# Design review: a minibinder for a Sphingobacterium protein

The target is the RNA polymerase alpha subunit C-terminal domain-containing protein from an unclassified Sphingobacterium.

Target sequence: MGDNGYIHDIVLESDLLHFRKELSEKTLSTLHKHGIITVADLTACSYGGLATMDGLGQKSLLEISCFVKELGKWATEF

Starting binder sequence: SKLSKRELYLELIHNYYISVVLLRRKGYSKEEILKEVKKTAREEAKEADDDEREALEEAVEDVEENLN

The two are predicted to dock like this:
């Protein structure tokens, strides 16, 4: 039961609200305001694009980039 | 103004791991993904100053370590 999952189409279609342990409520709320609802929506955004969004400060950007890094690590696990 | 080296590194990590996610979804192997990340980094390095080049090298190393 301890296997890490691969990132799958199901995860990419997931609402970002499923990841409250990784992303703060403020970050989630701000992403939603900018139309970024799913993991797939988030992966469509470059760092530079996110950095221009009102309400996404350095703490939120760090949270998002750490989350994206974890997604990449999960995607390549066997 | 210019991003600090740390901010540039974070940007590179974010963007490179976006590529990892998307290429893996398309069926690329870990080796193929690393090749693409390295190709992108080499292209960006052609016009990079010393700080940018160092950040690129460190970000690629991070991806390489996590994909191996």
């Amino acid at each position: 039961m301890g296997d890490n999952g691969y990132i799958h189409d199901i995860v990419l279609e997931s609402d970002l609200l499923h990841f409250r342990k990784e992303l703060s409520e403020k970050t989630l709320s701000t992403l939603h305001k900018h139309g970024i609802i799913t993991v797939a929506d988030l992966t469509a955004c470059s760092y530079g694009g996110l950095a221009t969004m009102d309400g996404l400060g350095q703490k939120s950007l760090l949270e998002i980039s750490c989350f994206v890094k974890e997604l990449g690590k999960w995607a390549t696990e066997f | 103004s210019k991003l600090s080296k740390r901010e540039l590194y974070l940007e590179l990590i974010h963007n490179y791991y976006i590529s990892v996610v998307l290429l893996r979804r398309k069926g690329y192997s870990k080796e193929e993904i690393l090749k693409e990340v390295k190709k992108t980094a080499r292209e960006e390095a052609k016009e990079a100053d010393d700080d940018e080049r160092e950040a690129l090298e460190e970000a690629v190393e991070d991806v390489e370590e996590n994909l191996n």

All structures here are computed models of the two proteins together, and all binding outcomes are predicted from them rather than measured.

## 1. L10N+L22E

One would expect the L10N+L22E variant to bind about as tightly as the starting design, which remains the template, meaning the best design so far. In the binder's first helix, Leu10 rests against target Tyr47, Leu62 and Ser65. Asn10 trades that packing for a backbone hydrogen bond to Ser65, while binder Glu7 picks up target Gln58, so gains may offset losses. Binder Leu22 only grazes target Thr43, and glutamate there makes no lasting contact.

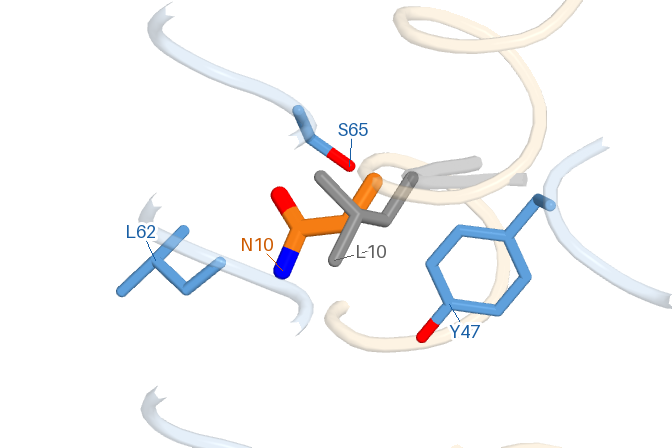
L10N beside target Tyr47, Leu62 and Ser65, with the old side chain gray, the new one orange and target residues blue. Here and below, any dashes link polar atoms that lie close in one sampled model; some don't hold up in repeat predictions, and the text doesn't count them.

## 2. R24M+N66Y

R24M+N66Y is predicted to leave the binder's hold far looser than the template's, and is dropped. Binder Arg24 lies against target Ala75 and hydrogen-bonds to its backbone, while Asn66, in the binder's third helix, meets target Lys73. Methionine cannot donate a side-chain hydrogen bond, and tyrosine may be too bulky beside Lys73. The variant has no reliable modelled placement, so neither explanation can be checked.

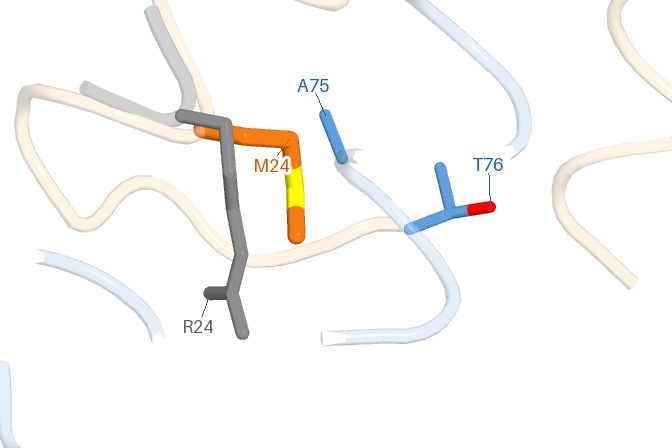
R24M with target Ala75 and Thr76.

## 3. H14S+Y17K

H14S+Y17K likely makes a far looser binder than the template, which stays in place. Binder His14 hydrogen-bonds to target Ser65 and the Cys45 backbone and contacts Tyr47 and Val68. Binder Tyr17 covers target Val68, Lys69 and Gly72. The variant's own contacts are uncertain, but serine is probably too short to stand in for histidine, and lysine would replace a broad ring with a positive charge near target Lys69.

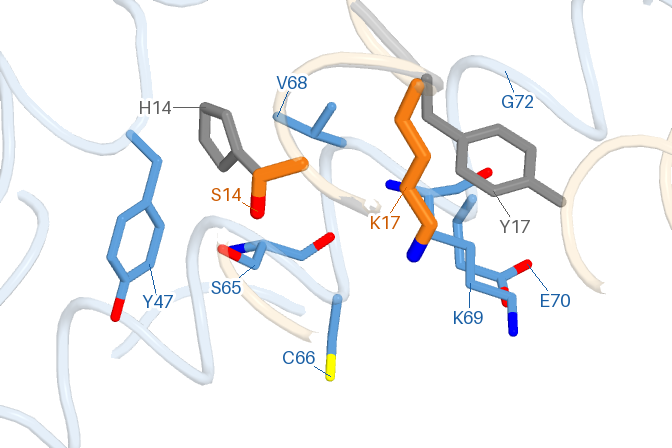
H14S+Y17K laid onto the template's pose, near target Tyr47, Ser65, Val68, Lys69 and Gly72.

## 4. I13Y+V21S

Benchmarked against the template, I13Y+V21S ranks far lower for predicted binding and is set aside. Binder Ile13 leans on target Lys69, and binder Val21 on target Leu71. No dependable complex emerges for the variant. Serine plausibly gives up useful nonpolar contact with Leu71, although crowding by the new tyrosine could also account for the loss.

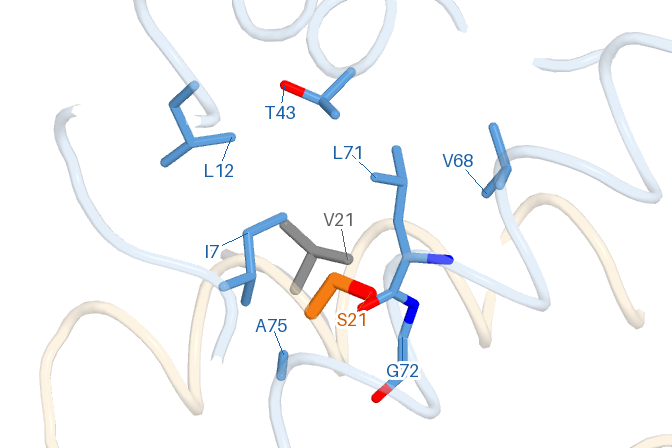
V21S superimposed on the template's pose, among target residues including Thr43, Val68, Leu71 and Gly72.

## 5. Y17L+R24K

The predicted outcome of Y17L+R24K is a large loss of binding, so the template stands. The model cannot settle how this variant docks. Leucine remains hydrophobic but lacks the flat face that binder Tyr17 spreads over target Val68, Lys69 and Gly72. Lysine keeps the charge of binder Arg24 with less reach toward the target's Ala75 backbone. Preserving general chemical character is apparently not enough for at least one of these positions.

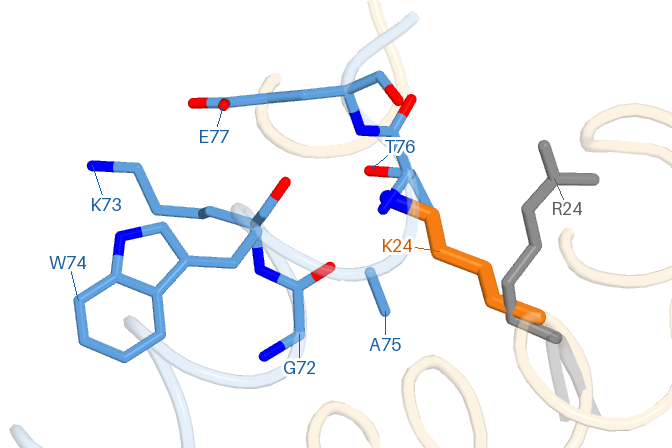
R24K laid onto the template's pose, beside the target stretch from Gly72 to Glu77.

## 6. Y17E+D62E

Against the target, Y17E+D62E is expected to perform far worse than the template, and is not kept. Binder Tyr17 and Asp62 both engage target Lys69, the first by packing and the second through a salt bridge from the third helix. Glu17 might attract that lysine, but it would also put a charge beside nonpolar target Val68, and the longer Glu62 could strain the bridge. Both readings are tentative because the variant has no trustworthy bound arrangement.

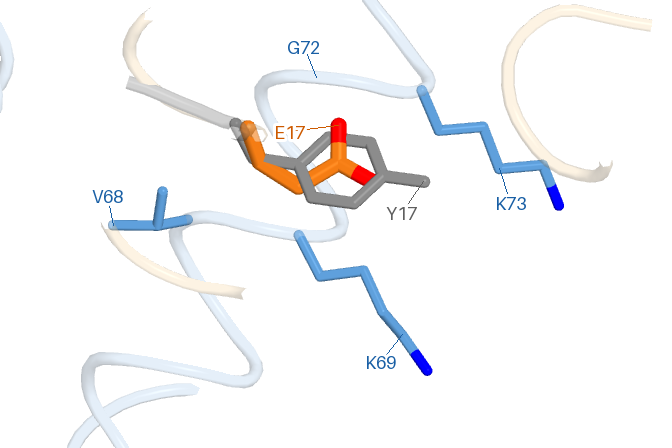
Y17E with target Val68, Lys69, Gly72 and Lys73.

## 7. L10V+T40K

One would expect L10V+T40K to bind more tightly than the template, and it becomes the new template. Binder Val10 keeps leucine's contacts with target Tyr47 and Leu62 but no longer presses on Ser65, and binder His14 gains contact with target Ser46. A more compact hydrophobic side chain may let the helix seat better. Position 40, in the binder's second helix, has no persistent target contact as threonine or lysine, though an indirect contribution cannot be excluded.

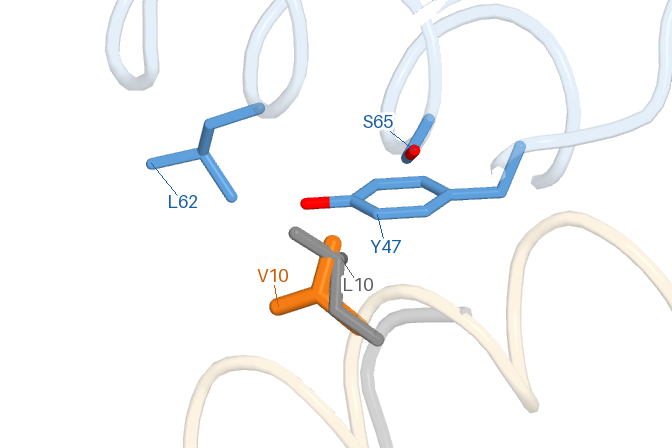
L10V with target Tyr47, Leu62 and Ser65.

## 8. D62E+L67K

In the prediction, D62E+L67K leaves the hold on the target much looser, and neither change is retained. Binder Glu62 still forms the salt bridge to target Lys69, but Lys67 loses the contact that binder Leu67 makes with target Thr76. The first helix also shifts its contacts: Ile13 leaves target Lys69, and His14 loses target Ser46 and its bond to the Cys45 backbone. This suggests that the third helix helps position the first.

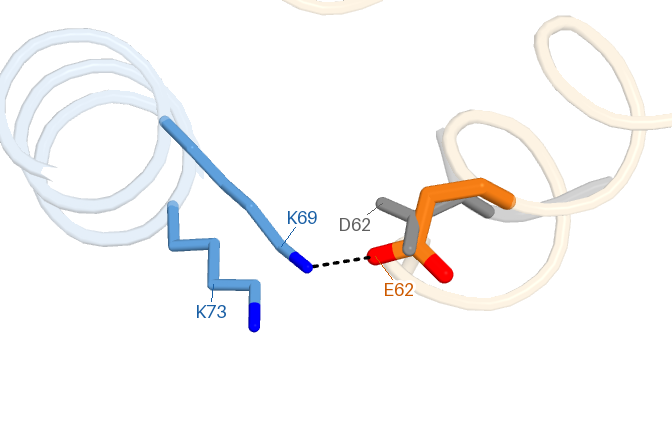
D62E with target Lys69 and Lys73.

## 9. N15I+Y17F

N15I+Y17F likely makes the binder much looser than the template, and is discarded. Isoleucine cannot reproduce a side-chain hydrogen bond from binder Asn15 to the target's Tyr47 backbone. Phenylalanine keeps the ring of binder Tyr17 but removes its hydroxyl. With no credible docking and two polar groups removed together, the step does not show which change is responsible.

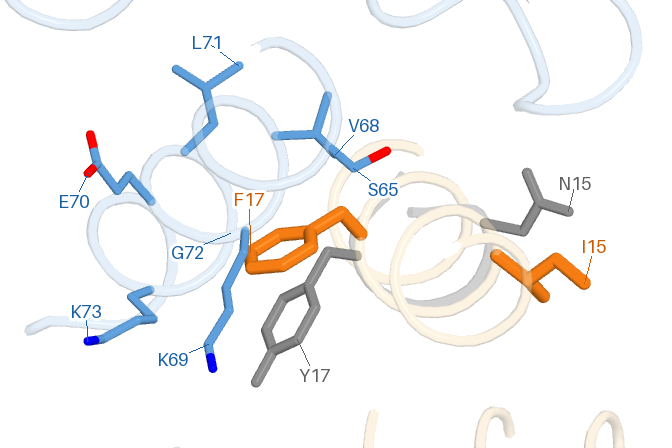
N15I+Y17F overlaid on the template's pose, with target residues including Ser65, Val68, Lys69 and Gly72.

## 10. R24N+Y28A

Benchmarked against the template, R24N+Y28A ranks about equally for predicted binding, and the template is unchanged. Like arginine, binder Asn24 touches target Ala75 and bonds to its backbone. It gives up target Thr76 but adds contact with Tyr6 and a bond to the Ile7 backbone, so a positive charge here appears unnecessary. Binder position 28 lies in a loop and holds no stable target contact in either form.

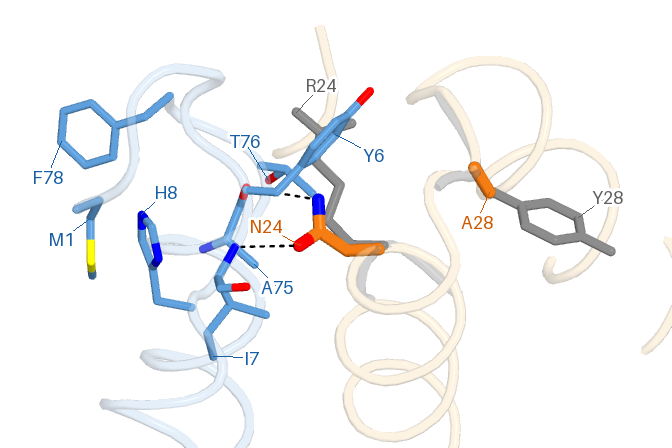
R24N+Y28A with target residues including Tyr6, Ile7, Ala75 and Thr76.

## 11. E11Y+I13G

The computed outcome of E11Y+I13G is a large loss of binding, and the pair is dropped. Binder Tyr11 lies against target Tyr47, as glutamate does, but Gly13 has no side chain to take over isoleucine's contact with target Lys69. Binder His14 gains target Ile64 while losing Ser46 and the Cys45 backbone bond. Glycine tends to destabilize helices, so it may both remove packing and unsettle its neighbor, although Tyr11 could share the blame.

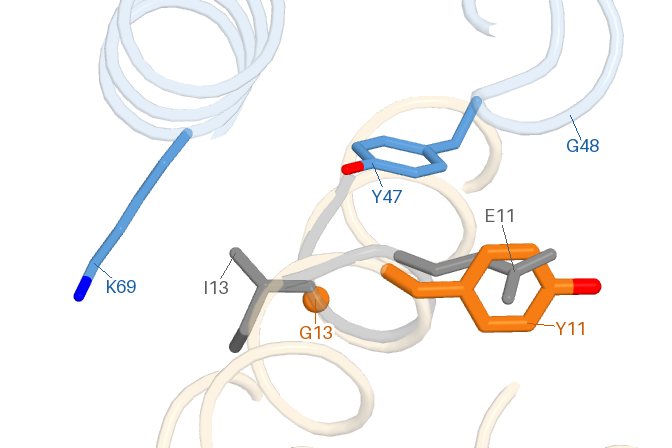
E11Y+I13G with target Tyr47, Gly48 and Lys69.

## 12. V10P+E11Q

Against the target, V10P+E11Q is predicted to perform worse than the template, which is retained. Where binder Val10 sits against target Tyr47 and Leu62, proline only brushes Tyr47 and Ser65. Proline also lacks the backbone hydrogen that a helix needs for its internal bonding. Binder Gln11 preserves the contact with target Tyr47, making proline the likelier cause.

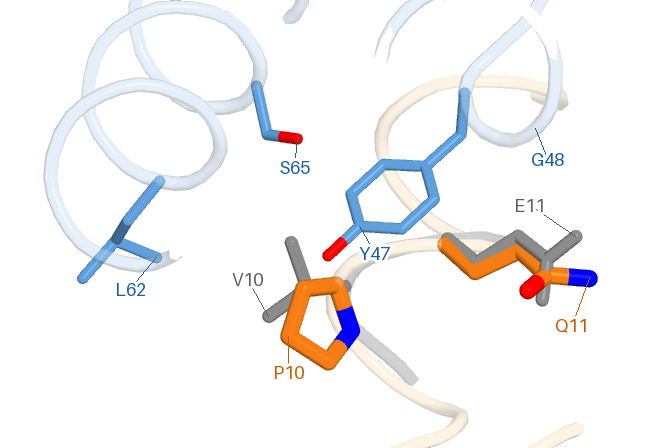
V10P+E11Q with target Tyr47, Gly48, Leu62 and Ser65.

## 13. R24A+E32L

One would expect R24A+E32L to bind about as tightly as the template, so it is not adopted. Binder Ala24 still touches target Ala75, without arginine's hydrogen bond or its Thr76 contact. Position 32, in the binder's second helix, makes no sustained contact before or after. Since both alanine and asparagine are tolerated at 24, suspicion in steps 2 and 5 shifts toward N66Y and Y17L, though neither is tested alone.

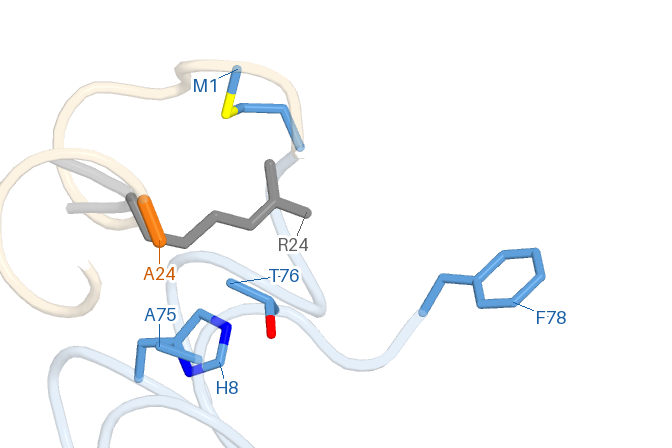
R24A with target Met1, His8, Ala75, Thr76 and Phe78.

## 14. H14Y+V21I

H14Y+V21I leaves the modelled hold tighter than the template's, and both changes enter the new template. Binder Tyr14 hydrogen-bonds to the backbone of target Leu42 as well as Cys45, and reaches Leu50 and Ile64 while staying against Tyr47, Ser65 and Val68. The longer side chain seems to fill this largely nonpolar pocket better while finding partners for its hydroxyl. Binder Ile21 keeps target Leu71 and adds Gly72, so either change may contribute.

Target Ser65 loses its bond to histidine but gains a backbone hydrogen bond with binder Val10 and contact with binder Ile13. Binder Asn15 and Lys30 lose their bonds to the backbone of target Tyr47 and Thr76, respectively, which suggests that those bonds are dispensable in this setting.

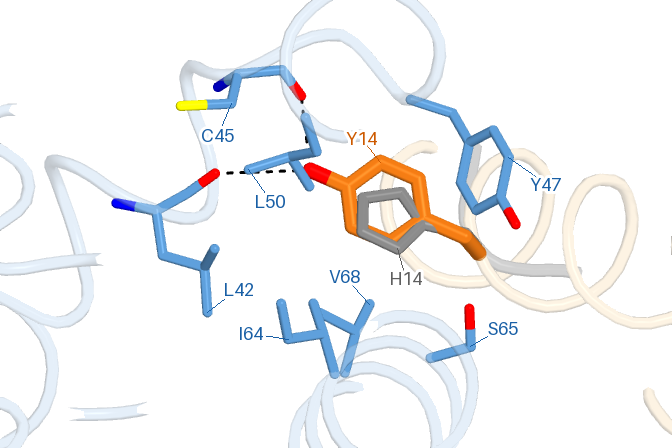
H14Y with target Leu42, Cys45, Tyr47, Leu50, Ile64, Ser65 and Val68.

## 15. E11A+V20F

E11A+V20F likely makes a far looser binder than the template, and is rejected. Binder Ala11 still meets target Tyr47. Binder Val20 sits over target Gly72, whereas Phe20 reaches to Ala75 and Thr76; binder Arg24 loses its packing against Ala75, and binder Ile13 parts from target Ser65. Glycine allows helices to approach closely, so a bulky ring nearby may wedge them apart. Removing the glutamate could also matter.

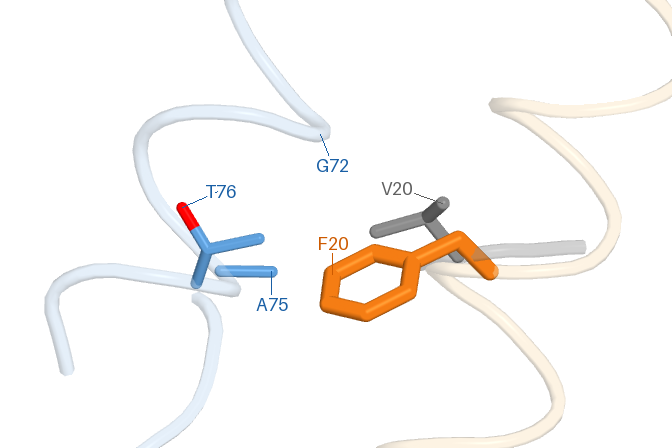
V20F with target Gly72, Ala75 and Thr76.

## 16. V10R+G27V

Benchmarked against the template, V10R+G27V ranks far lower for predicted binding and goes no further. Its position on the target is unresolved. Arginine would bring a long, charged side chain to where binder Val10 fits against target Tyr47 and Leu62. Binder Gly27 has no regular target contact, but valine could strain its loop by restricting the backbone.

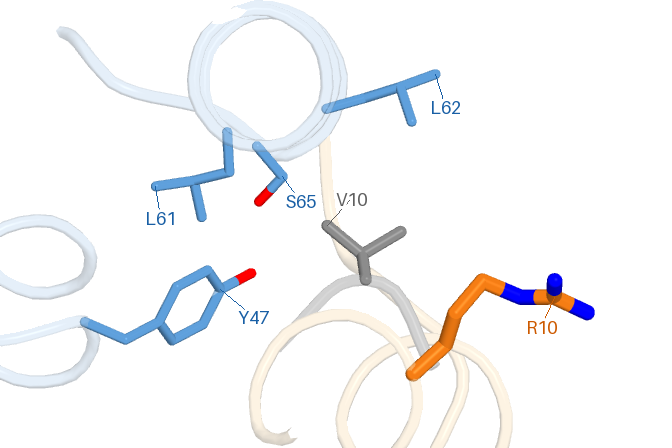
V10R laid onto the template's pose, with target Tyr47, Leu61, Leu62 and Ser65.

## 17. I21L+R25M

The predicted outcome of I21L+R25M is no real change in binding, and the template stays. Binder Leu21 keeps target Leu71 and exchanges Gly72 for Thr43. Binder Met25 gives up arginine's salt bridge to target Asp9 and its Ile7 contact, but retains Leu12 and adds His8. Binder Asn66 also gains a hydrogen bond to target Lys73. The salt bridge may contribute little, or the new contacts may compensate.

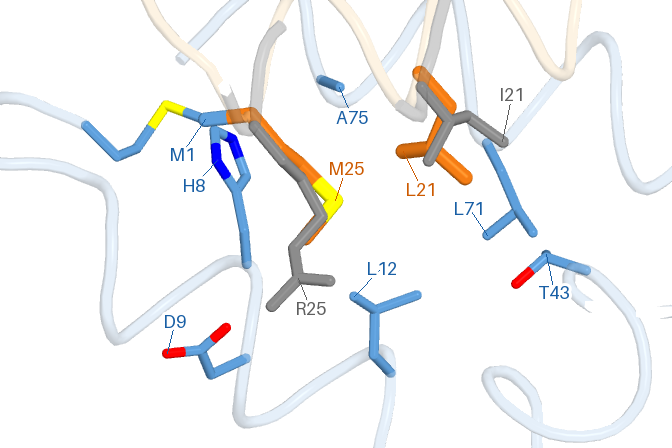
I21L+R25M with target residues including His8, Asp9, Leu12, Thr43 and Leu71.

## 18. I18V+K30R

Against the target, I18V+K30R is expected to perform on par with the template, and is not carried forward. The shorter binder Val18 keeps target Thr43 but no longer reaches Val68. Binder Arg30 maintains lysine's contact with target Thr76 and adds a hydrogen bond to its backbone. A small loss and a small gain may cancel, or both may be unimportant.

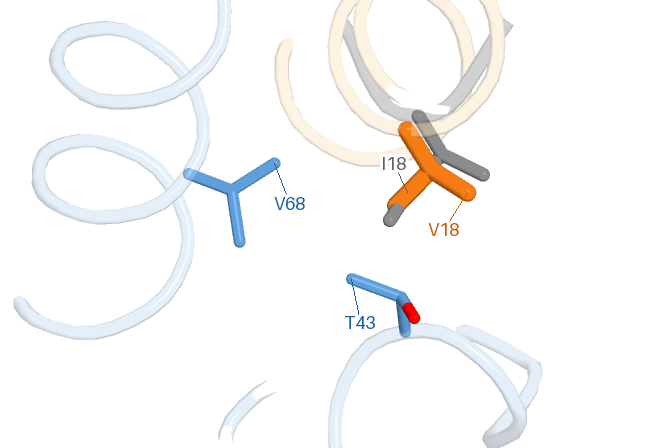
I18V with target Thr43 and Val68.

## The best design and what the target wants

The best design is the template from step 14. It carries L10V+H14Y+V21I+T40K and is predicted to bind far better than the starting design, with a confidently modelled interface.

Final binder sequence: SKLSKRELYVELIYNYYISVILLRRKGYSKEEILKEVKKKAREEAKEADDDEREALEEAVEDVEENLN

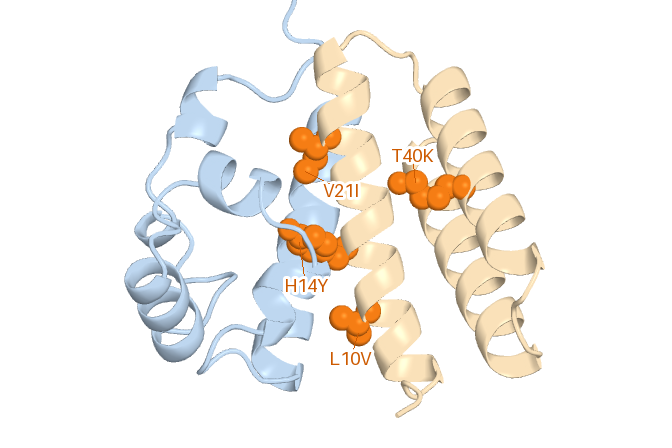
The whole final complex, with the target pale blue, the binder pale orange and side chains that differ from the start shown as orange spheres.

The predictions favor an interface carried by the binder's first helix, although paired changes make every single-position preference an inference. At its center, they favor Tyr14, which packs among target Tyr47, Leu50, Ile64 and Val68 and bonds to the Leu42 and Cys45 backbone. They also favor keeping binder Tyr17 over target Val68, Lys69 and Gly72, since every variant replacing it fares much worse, even with phenylalanine.

Around these rings, the models prefer modest aliphatic side chains: Val10 against target Tyr47 and Leu62, Ile13 against target Ser65 and Lys69, isoleucine or valine at 18 against target Thr43, Val20 over target Gly72, and isoleucine or leucine at 21 against target Leu71. In the binder's third helix, they favor keeping Asp62, Asn66 and Leu67 opposite target Lys69, Lys73 and Thr76. Binder Glu11 is the cautious choice, because its replacements keep touching target Tyr47 yet appear only in variants predicted to be weaker. Binder positions 24, 25 and 30 allow more latitude.

The predictions argue against glycine or proline within the contacting stretch of the first helix, charge at binder positions 10, 17 or 67, serine at 14 or 21, and bulky rings at 13, 20 or 66.